# A nanobody against a sorting-domain protein from Ignavibacteriota

The surface this nanobody covered had two parts. One was a face of β-strands, where tyrosines lay among glutamines and glutamates. The other was a loop carrying phenylalanine and isoleucine side chains. Both belonged to a secretion system C-terminal sorting domain-containing protein from Ignavibacteriota, and the sequence used here may represent just one domain of it.

Target sequence: MIISSDGIMMTKQFIFSYAGPKEFKLEQNFPNPFNPTTTIQYQIPVIASETKQSAVKLIVYDILGSEVATLVNDEQEAGYYEVSWNASNFASGAYIYRLQTGSFVSVKKMMLLR

Starting nanobody, 123 residues: QVQLQESGGGLVQAGGSLRLSCTASGRSLSNYVFGWFRQAPGKEREFVATVLWSSGYTDYADSVKGRFTISRDNAKNTVYLQMNSLKPEDTAVYYCAAEELLSGGPGEGDAYWGQGTQVTVSS

Folding the sequences together gives this model.
Amino acid sequence: MIISSDGIMMTKQFIFSYAGPKEFKLEQNFPNPFNPTTTIQYQIPVIASETKQSAVKLIVYDILGSEVATLVNDEQEAGYYEVSWNASNFASGAYIYRLQTGSFVSVKKMMLLR
Amino acid sequence: QVQLQESGGGLVQAGGSLRLSCTASGRSLSNYVFGWFRQAPGKEREFVATVLWSSGYTDYADSVKGRFTISRDNAKNTVYLQMNSLKPEDTAVYYCAAEELLSGGPGEGDAYWGQGTQVTVSS
């Protein structure tokens, strides 16, 4: 549950915080195809809000539209992010990952080859 | 461990061009964001440009937009800063920097700086 509170205060990229990303962006996973682990990179820009945080969801679906994994469901400040998915318990095939933050939505496809 | 070595600085006339290089060595760079910062005498270090290694996404400080272009060459593990239409105000030591992308836990990202390369723009 709790990550050390001393360490958590420094989760932002400190060197590049001066000019964090200007736009939301979801990158293509790599490797793709993958077996069984892949990495998904995305970015969260600075927004004009009191908290300076975006509600971020990154969810994996199968091709039938069923949710199979939640990779991110959190409030995040501006920055460049990555998350990994270990799909050891899932069948080979195409999967969809969808990044949603408020009204921004981006969707990409990835291929698991077990 | 990532080691960064800048090169390409020098003296150039106003209006001229210069290309800086930053060669990274050590390990895979795919989870890093790279950039250039600069520091003029008596001033604080300021951001110049950034490039995300994996995708090639770029961003710039307003003061250099349209004049500077950041890029990278995956095969050579090198980040470039092409500086055109140089002004005396661009005179500074330019530093290459790299930082690991955010991944969930604090203190998991590594950050590195080069030693800097001098750029002097004469009028």

Every structure here was predicted, and every change in binding was computed from those structures, not measured. Each mutant was made from the best design up to that point, called the parent sequence, and compared with it. Numbering runs sequentially along each chain and follows no antibody scheme.

In the starting model, the binder's CDR1 and CDR2 loops met the strand face, while its framework residues Phe37, Phe47 and Trp113 lay against the target loop. CDR3 touched both parts.

## CDR3 and CDR2 around the target's Tyr80

L101Y in the binder, when compared with the parent sequence, produced looser predicted binding. Leu101, in CDR3, had rested against the target's Gln41, Tyr80, Tyr81 and Glu82. With tyrosine there, the binder could no longer be placed reliably. Tyrosine brings both an aromatic ring and a polar hydroxyl, and this mutant alone could not show which was the trouble. Leucine stayed.

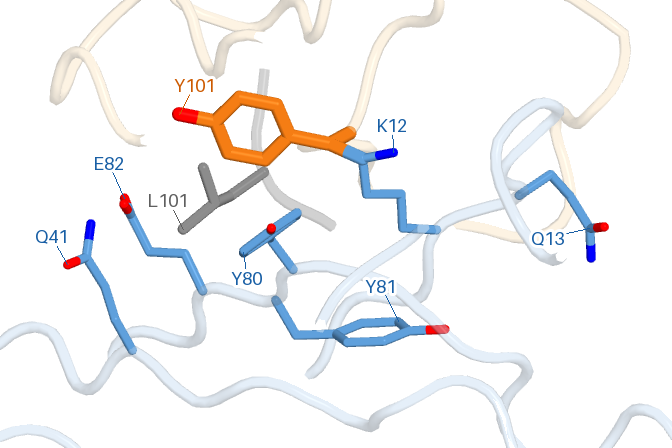
L101Y near the target's Gln41, Tyr80, Tyr81 and Glu82, with the old side chain in gray, the new one in orange and target residues in blue. In every panel, a dashed line is a polar contact in that particular model; the text goes by what most predictions agree on, which may be fewer bonds.

The L52Q mutant was predicted to engage the target less strongly than the parent sequence did. Leu52, in CDR2, had only grazed the target's Glu27, Gln41 and Tyr80, yet glutamine left the complex without a dependable structure. An amide is costly to pull out of water unless it finds hydrogen-bond partners, so a nonpolar side chain may have suited this spot better. The replacement was dropped.

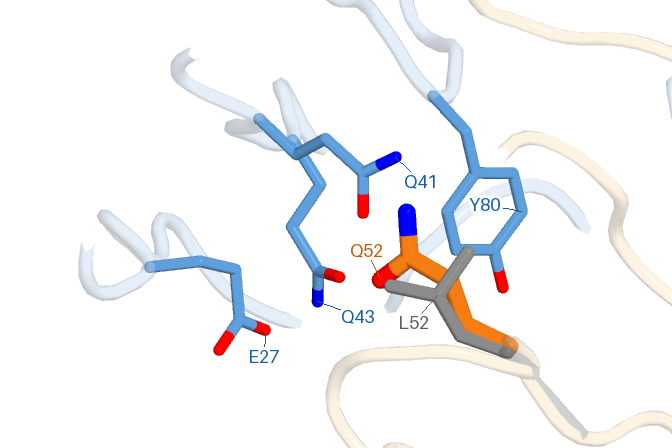
L52Q laid onto the parent's pose, beside the target's Glu27, Gln41, Gln43 and Tyr80.

## The margins of the CDR contacts

Next to the parent sequence, the G107A mutant bound the target worse in the model. Gly107, in CDR3, had made no lasting contact with the target, and the alanine version had no well-defined placement, so contacts did not explain the result. Glycine allows backbone angles that other residues resist, and the loop may have needed that freedom. It was retained.

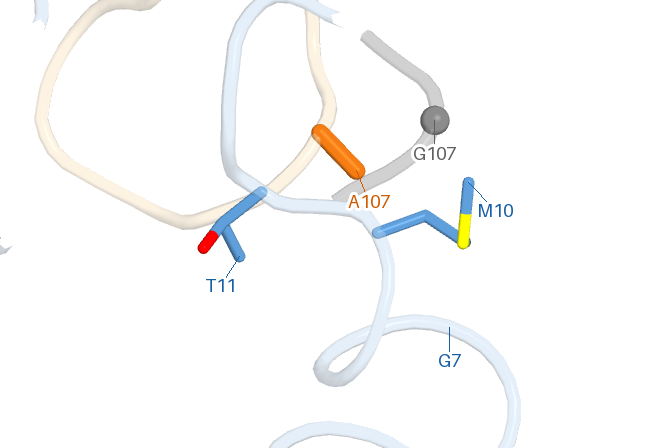
G107A overlaid on the parent's pose, with the target's Gly7, Met10 and Thr11.

If I had to sum up the prediction for N31Y in a word, it'd be worse. Asn31, in CDR1, had brushed the target's Gln41 and Glu82. The tyrosine mutant yielded no trustworthy arrangement from which to read new contacts. Its long, rigid side chain may have been more than this spot could hold, and the parent sequence stood.

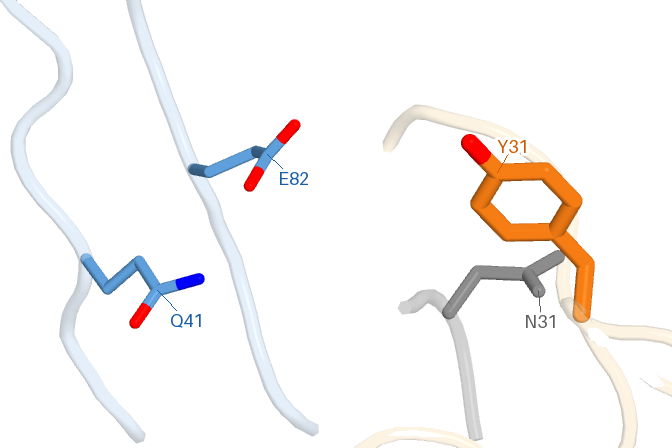
N31Y beside the target's Gln41 and Glu82.

L52F, set against the parent sequence, loosened the computed binding. Where the binder's leucine had lightly touched the target's Glu27, Gln41 and Tyr80, phenylalanine left the binding geometry uncertain. Since a polar replacement and a larger nonpolar one had both lost ground here, shape probably mattered as well as hydrophobicity. Leu52 remained.

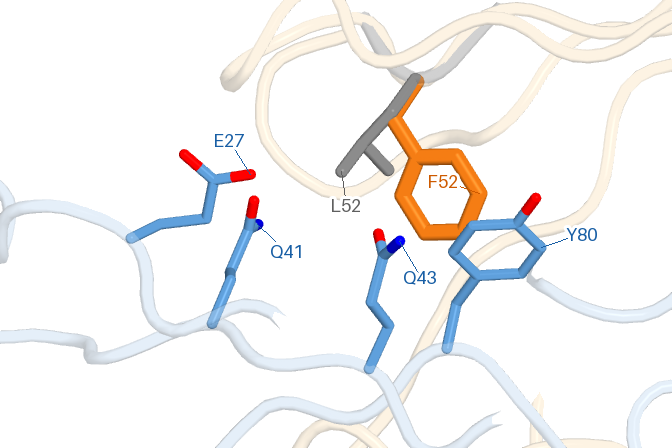
L52F superimposed on the parent's pose, near the target's Glu27, Gln41, Gln43 and Tyr80.

As modelled, the P106L mutant engaged the target less strongly than the parent sequence did. Like its CDR3 neighbor Gly107, Pro106 had no persistent partner on the target, and the mutant could not be positioned with confidence. Proline restricts the backbone, so one possibility is that it held the loop in a useful shape that leucine could not maintain. The starting design was still the parent sequence.

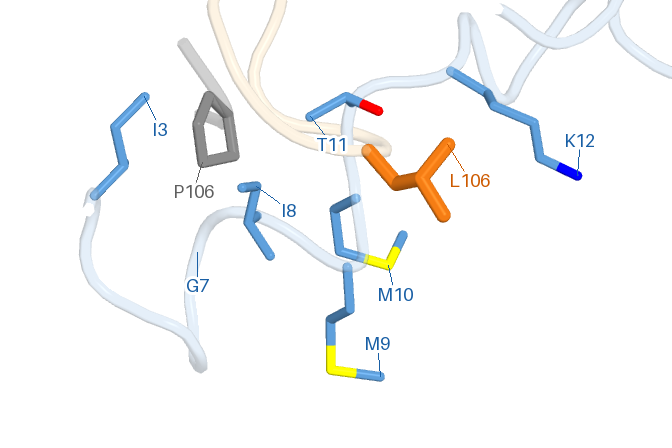
P106L laid onto the parent's pose, with the target's Ile3 and the stretch from Gly7 to Lys12.

## The strand face, from the target's Tyr81 to Glu27

Next to the parent sequence, the L101F mutant was predicted to bind better. Phe101 lay against the same target residues as the leucine had: Gln41, Tyr80, Tyr81 and Glu82. The gain came even though the binder's Tyr57 lost contact with the target's Tyr80, and its Glu99 lost a hydrogen bond to the backbone of the target's Phe14.

A broad, flat ring plausibly covered this tyrosine-rich patch more fully. That also pointed to the hydroxyl, through its polarity or extra length, as the likely problem in L101Y. L101F was carried forward.

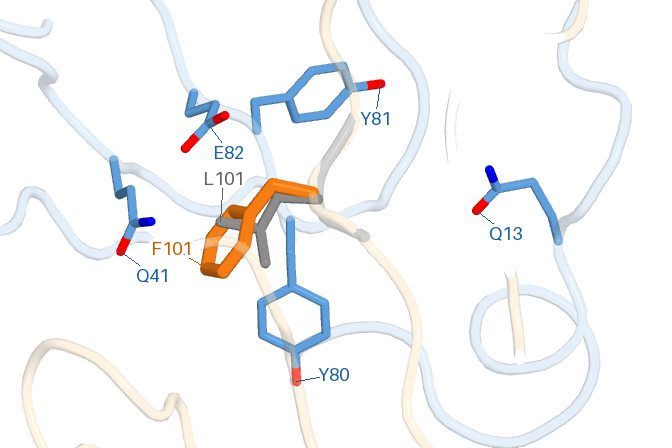
L101F among the target's Gln13, Gln41, Tyr80, Tyr81 and Glu82.

Summed up briefly, the prediction for S55Y was far worse than for the new parent sequence. Ser55, in CDR2, had formed a hydrogen bond with the target's Glu27, whereas the mutant gave no convincing complex. Tyrosine also has a hydroxyl, but holds it much farther from the backbone. It probably could neither reproduce that short-range bond nor fit the space, and it was set aside.

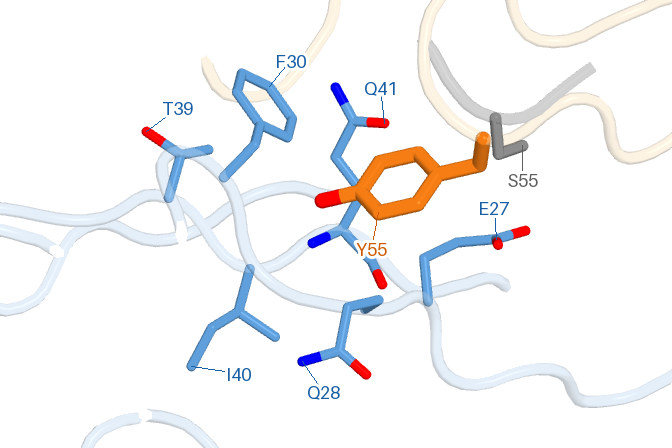
S55Y overlaid on the parent's pose, near the target's Glu27, Phe30, Thr39 and Gln41.

S55A, when compared with the parent sequence, produced weaker predicted binding. Alanine still touched the target's Glu27 but had no hydroxyl to offer its carboxylate. The binder's neighboring Ser54 also lost its hydrogen bond to the target's Gln41. Together, the replacements at position 55 suggested that it needed a side chain both small and able to donate a hydrogen bond. Serine was kept.

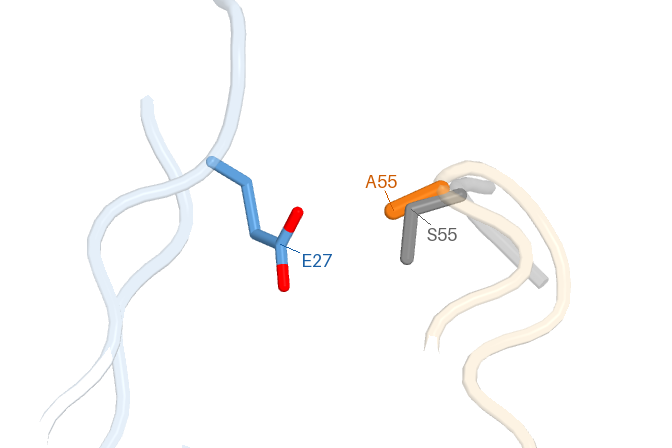
S55A next to the target's Glu27.

## Where CDR3 paired with a target strand

The L102R mutant was computed to engage the target more strongly than the parent sequence did. The binder's Leu102 had formed backbone-to-backbone hydrogen bonds with the target's Tyr80 and Glu82 while leaning on Tyr81. Arginine preserved all of this, reached the target's Phe14 and added a hydrogen bond to Tyr81. Its long stem and polar tip seemed well matched to aromatic neighbors that also offered a hydrogen-bond partner.

Elsewhere, the binder's Ala97 met the target's Phe16 and its Glu99 gained a hydrogen bond to the target's Ser17, while its Tyr57 let go of the target's Gln43. The parent sequence became L101F+L102R.

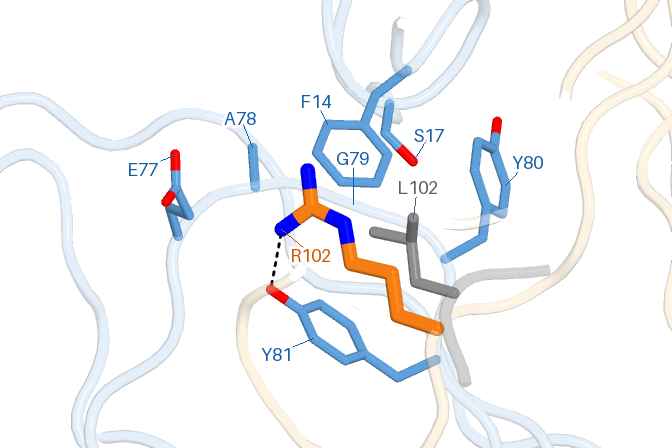
L102R with the target's Phe14, Ser17, Glu77, Tyr80 and Tyr81.

Beside that parent sequence, the R102M mutant bound worse in the prediction. Methionine kept the backbone pairing and the contacts with the target's Phe14 and Tyr81, and also touched Gly79. However, the hydrogen bond to Tyr81 disappeared, along with the new contacts of the binder's Ala97 and Glu99. Added contacts from its Phe37 and Phe47 to the target's Tyr18 and Ala19, respectively, did not compensate. Length without a polar tip appeared insufficient, so arginine stayed.

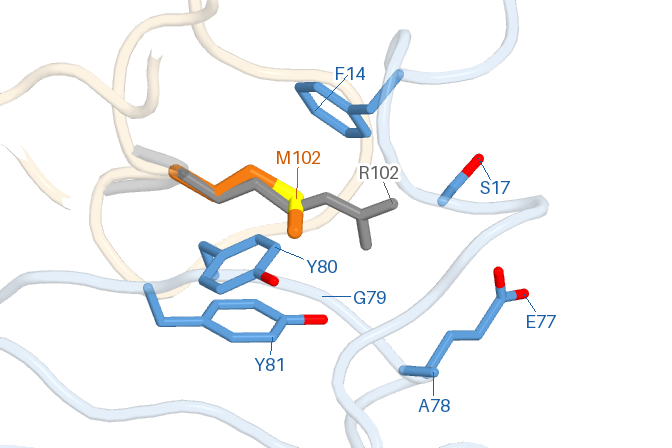
R102M near the target's Phe14, Glu77, Gly79, Tyr80 and Tyr81.

In a word, the computed verdict on R102V was worse. Valine maintained the backbone bonds to the target's Tyr80 and Glu82 and still sat against Tyr81. It lost the contact with the target's Phe14 and the hydrogen bond to Tyr81, and the binder's Glu99 again parted from the target's Ser17. Because the backbone pairing survived with every residue tried at 102, arginine's advantage most likely came from its side chain. The parent sequence was unchanged.

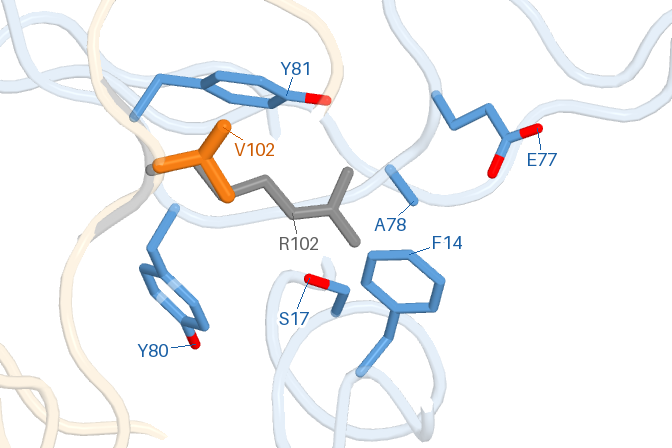
R102V with the target's Phe14, Glu77, Tyr80 and Tyr81.

## Along the target from Phe16 to Lys25

G35N, compared with the parent sequence, produced roughly equivalent predicted binding. Gly35, at the end of CDR1, had made only glancing contact with the target's Phe16. Asparagine found no stable partner, and the binder shifted. Its Val33, Phe37 and Phe47 all came away from the target's Phe16, while its Asp59 gained a salt bridge with the target's Lys22. The new charge pair may have offset the lost hydrophobic contact. With no clear gain, glycine was retained.

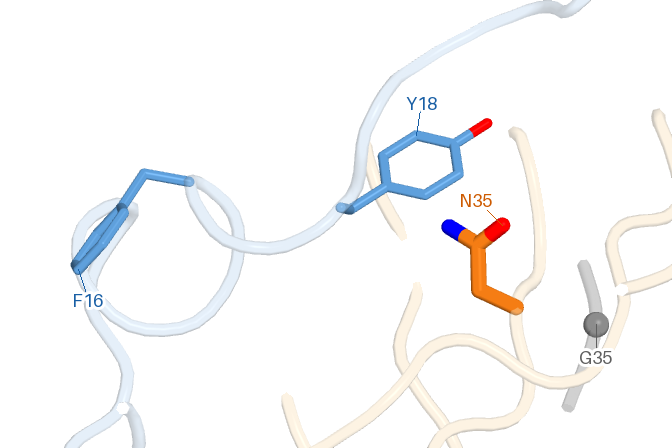
G35N beside the target's Phe16 and Tyr18.

The Y57H mutant was expected to engage the target about as strongly as the parent sequence did. Tyr57, in CDR2, had lain along the target's Lys25, and histidine did the same, while the binder's Phe47 picked up a contact with the target's Ala19. Either ring apparently gave the lysine an adequate surface to rest on. The replacement was not carried forward.

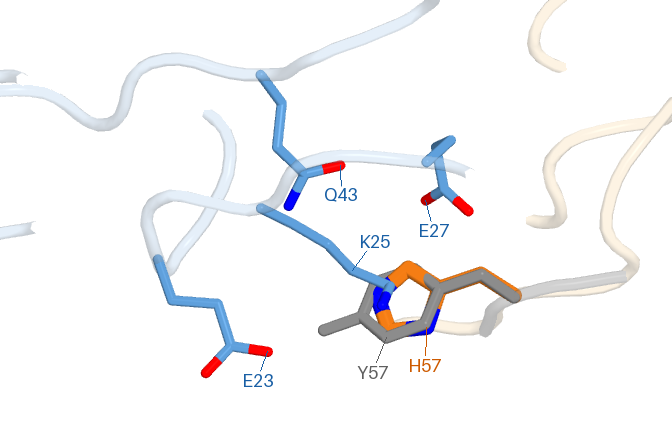
Y57H near the target's Glu23, Lys25, Glu27 and Gln43.

## CDR1 and CDR2 around the target's Gln41

Next to the parent sequence, the N31H mutant was predicted to bind far better. The binder's Asn31 had only skimmed the target's Gln41 and Glu82. Histidine settled against the target's Phe30, Thr39 and Glu82 and formed a hydrogen bond with that glutamate. Its compact ring carries hydrogen-bonding nitrogens, which may explain why it fitted where the longer tyrosine had fared poorly.

Contacts changed farther away too. The binder's Gln3 met the target's Ile8, its Gly109 paired backbones with the target's Gln13, and its Asp110 formed a salt bridge with the target's Lys12. Its Lys65 no longer sat near the like-charged target Lys22, although its Ala97 lost touch with the target's Ile15. Some of the gain may have come through these wider changes. N31H joined the parent sequence.

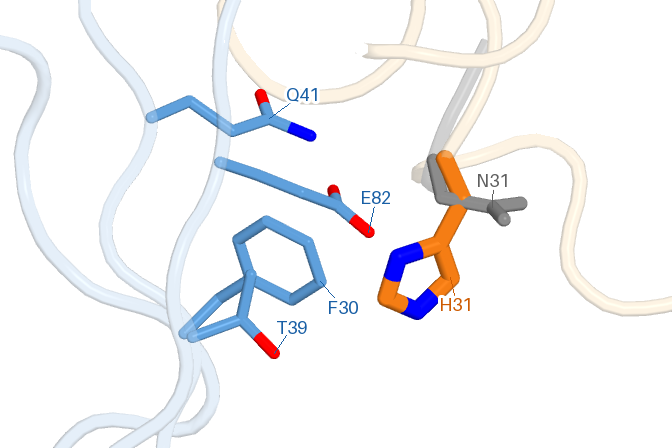
N31H among the target's Phe30, Thr39, Gln41 and Glu82.

If one word had to cover the modelled effect of L52G, it'd be worse. In this parent sequence, the binder's Leu52 rested against the target's Glu27 and Tyr80, and glycine gave up both contacts. The binder's Ser55 and Tyr57 gained contact with the target's Glu27 and Gln43, respectively. But hydrogen bonds from its Ser54 to the target's Gln41 and from its Tyr57 to the target's Glu23 were lost, as was the contact between its Gln3 and the target's Ile8.

Having outperformed glutamine, phenylalanine and glycine, leucine seemed to serve as a medium-sized nonpolar support for CDR2. It stayed.

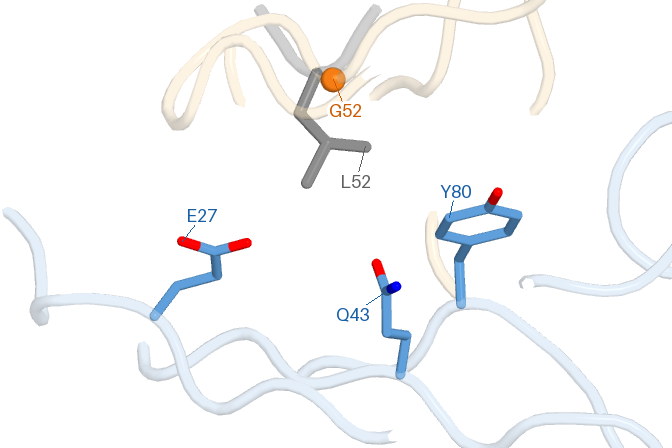
L52G beside the target's Glu27, Gln43 and Tyr80.

## The whole interface

The best design was N31H+L101F+L102R. It was predicted to bind far better than the starting nanobody, and its interface was modelled with confidence.

Final sequence: QVQLQESGGGLVQAGGSLRLSCTASGRSLSHYVFGWFRQAPGKEREFVATVLWSSGYTDYADSVKGRFTISRDNAKNTVYLQMNSLKPEDTAVYYCAAEEFRSGGPGEGDAYWGQGTQVTVSS

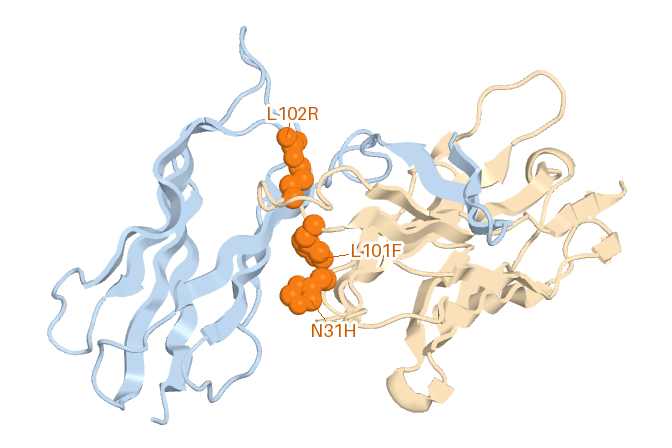
The final complex, with the target in pale blue, the binder in pale orange and the side chains of N31H+L101F+L102R as orange spheres.

On the target's strand face, the predictions favored a compact, hydrogen-bonding ring at binder position 31, where histidine met the target's Glu82, and a nonpolar aromatic ring at 101, against the target's Tyr80 and Tyr81. At 102 they favored arginine, long and polar-tipped, which in the final model also formed a salt bridge with the target's Glu77. CDR2 did best with leucine at 52 and a small hydroxyl at 55, facing the target's Glu27. Position 57 accepted tyrosine or histidine.

Around the target's Ile15 and Phe16, the favored design kept a largely hydrophobic lining of binder residues Val33, Phe37, Phe47, Thr50, Ala97 and Trp113, with its Glu99 bonding to the target loop's backbone. Binder residues 109 to 113 extended the interface along the target's Ile8 to Gln13. None of these positions was replaced, so their importance rested on modelled contacts alone.

The predictions argued against tyrosine at binder positions 31, 55 or 101, against removing the hydroxyl at 55, and against purely nonpolar side chains at 102. They also favored leaving the binder's Leu52, Pro106 and Gly107 alone, even though these began with little or no contact with the target.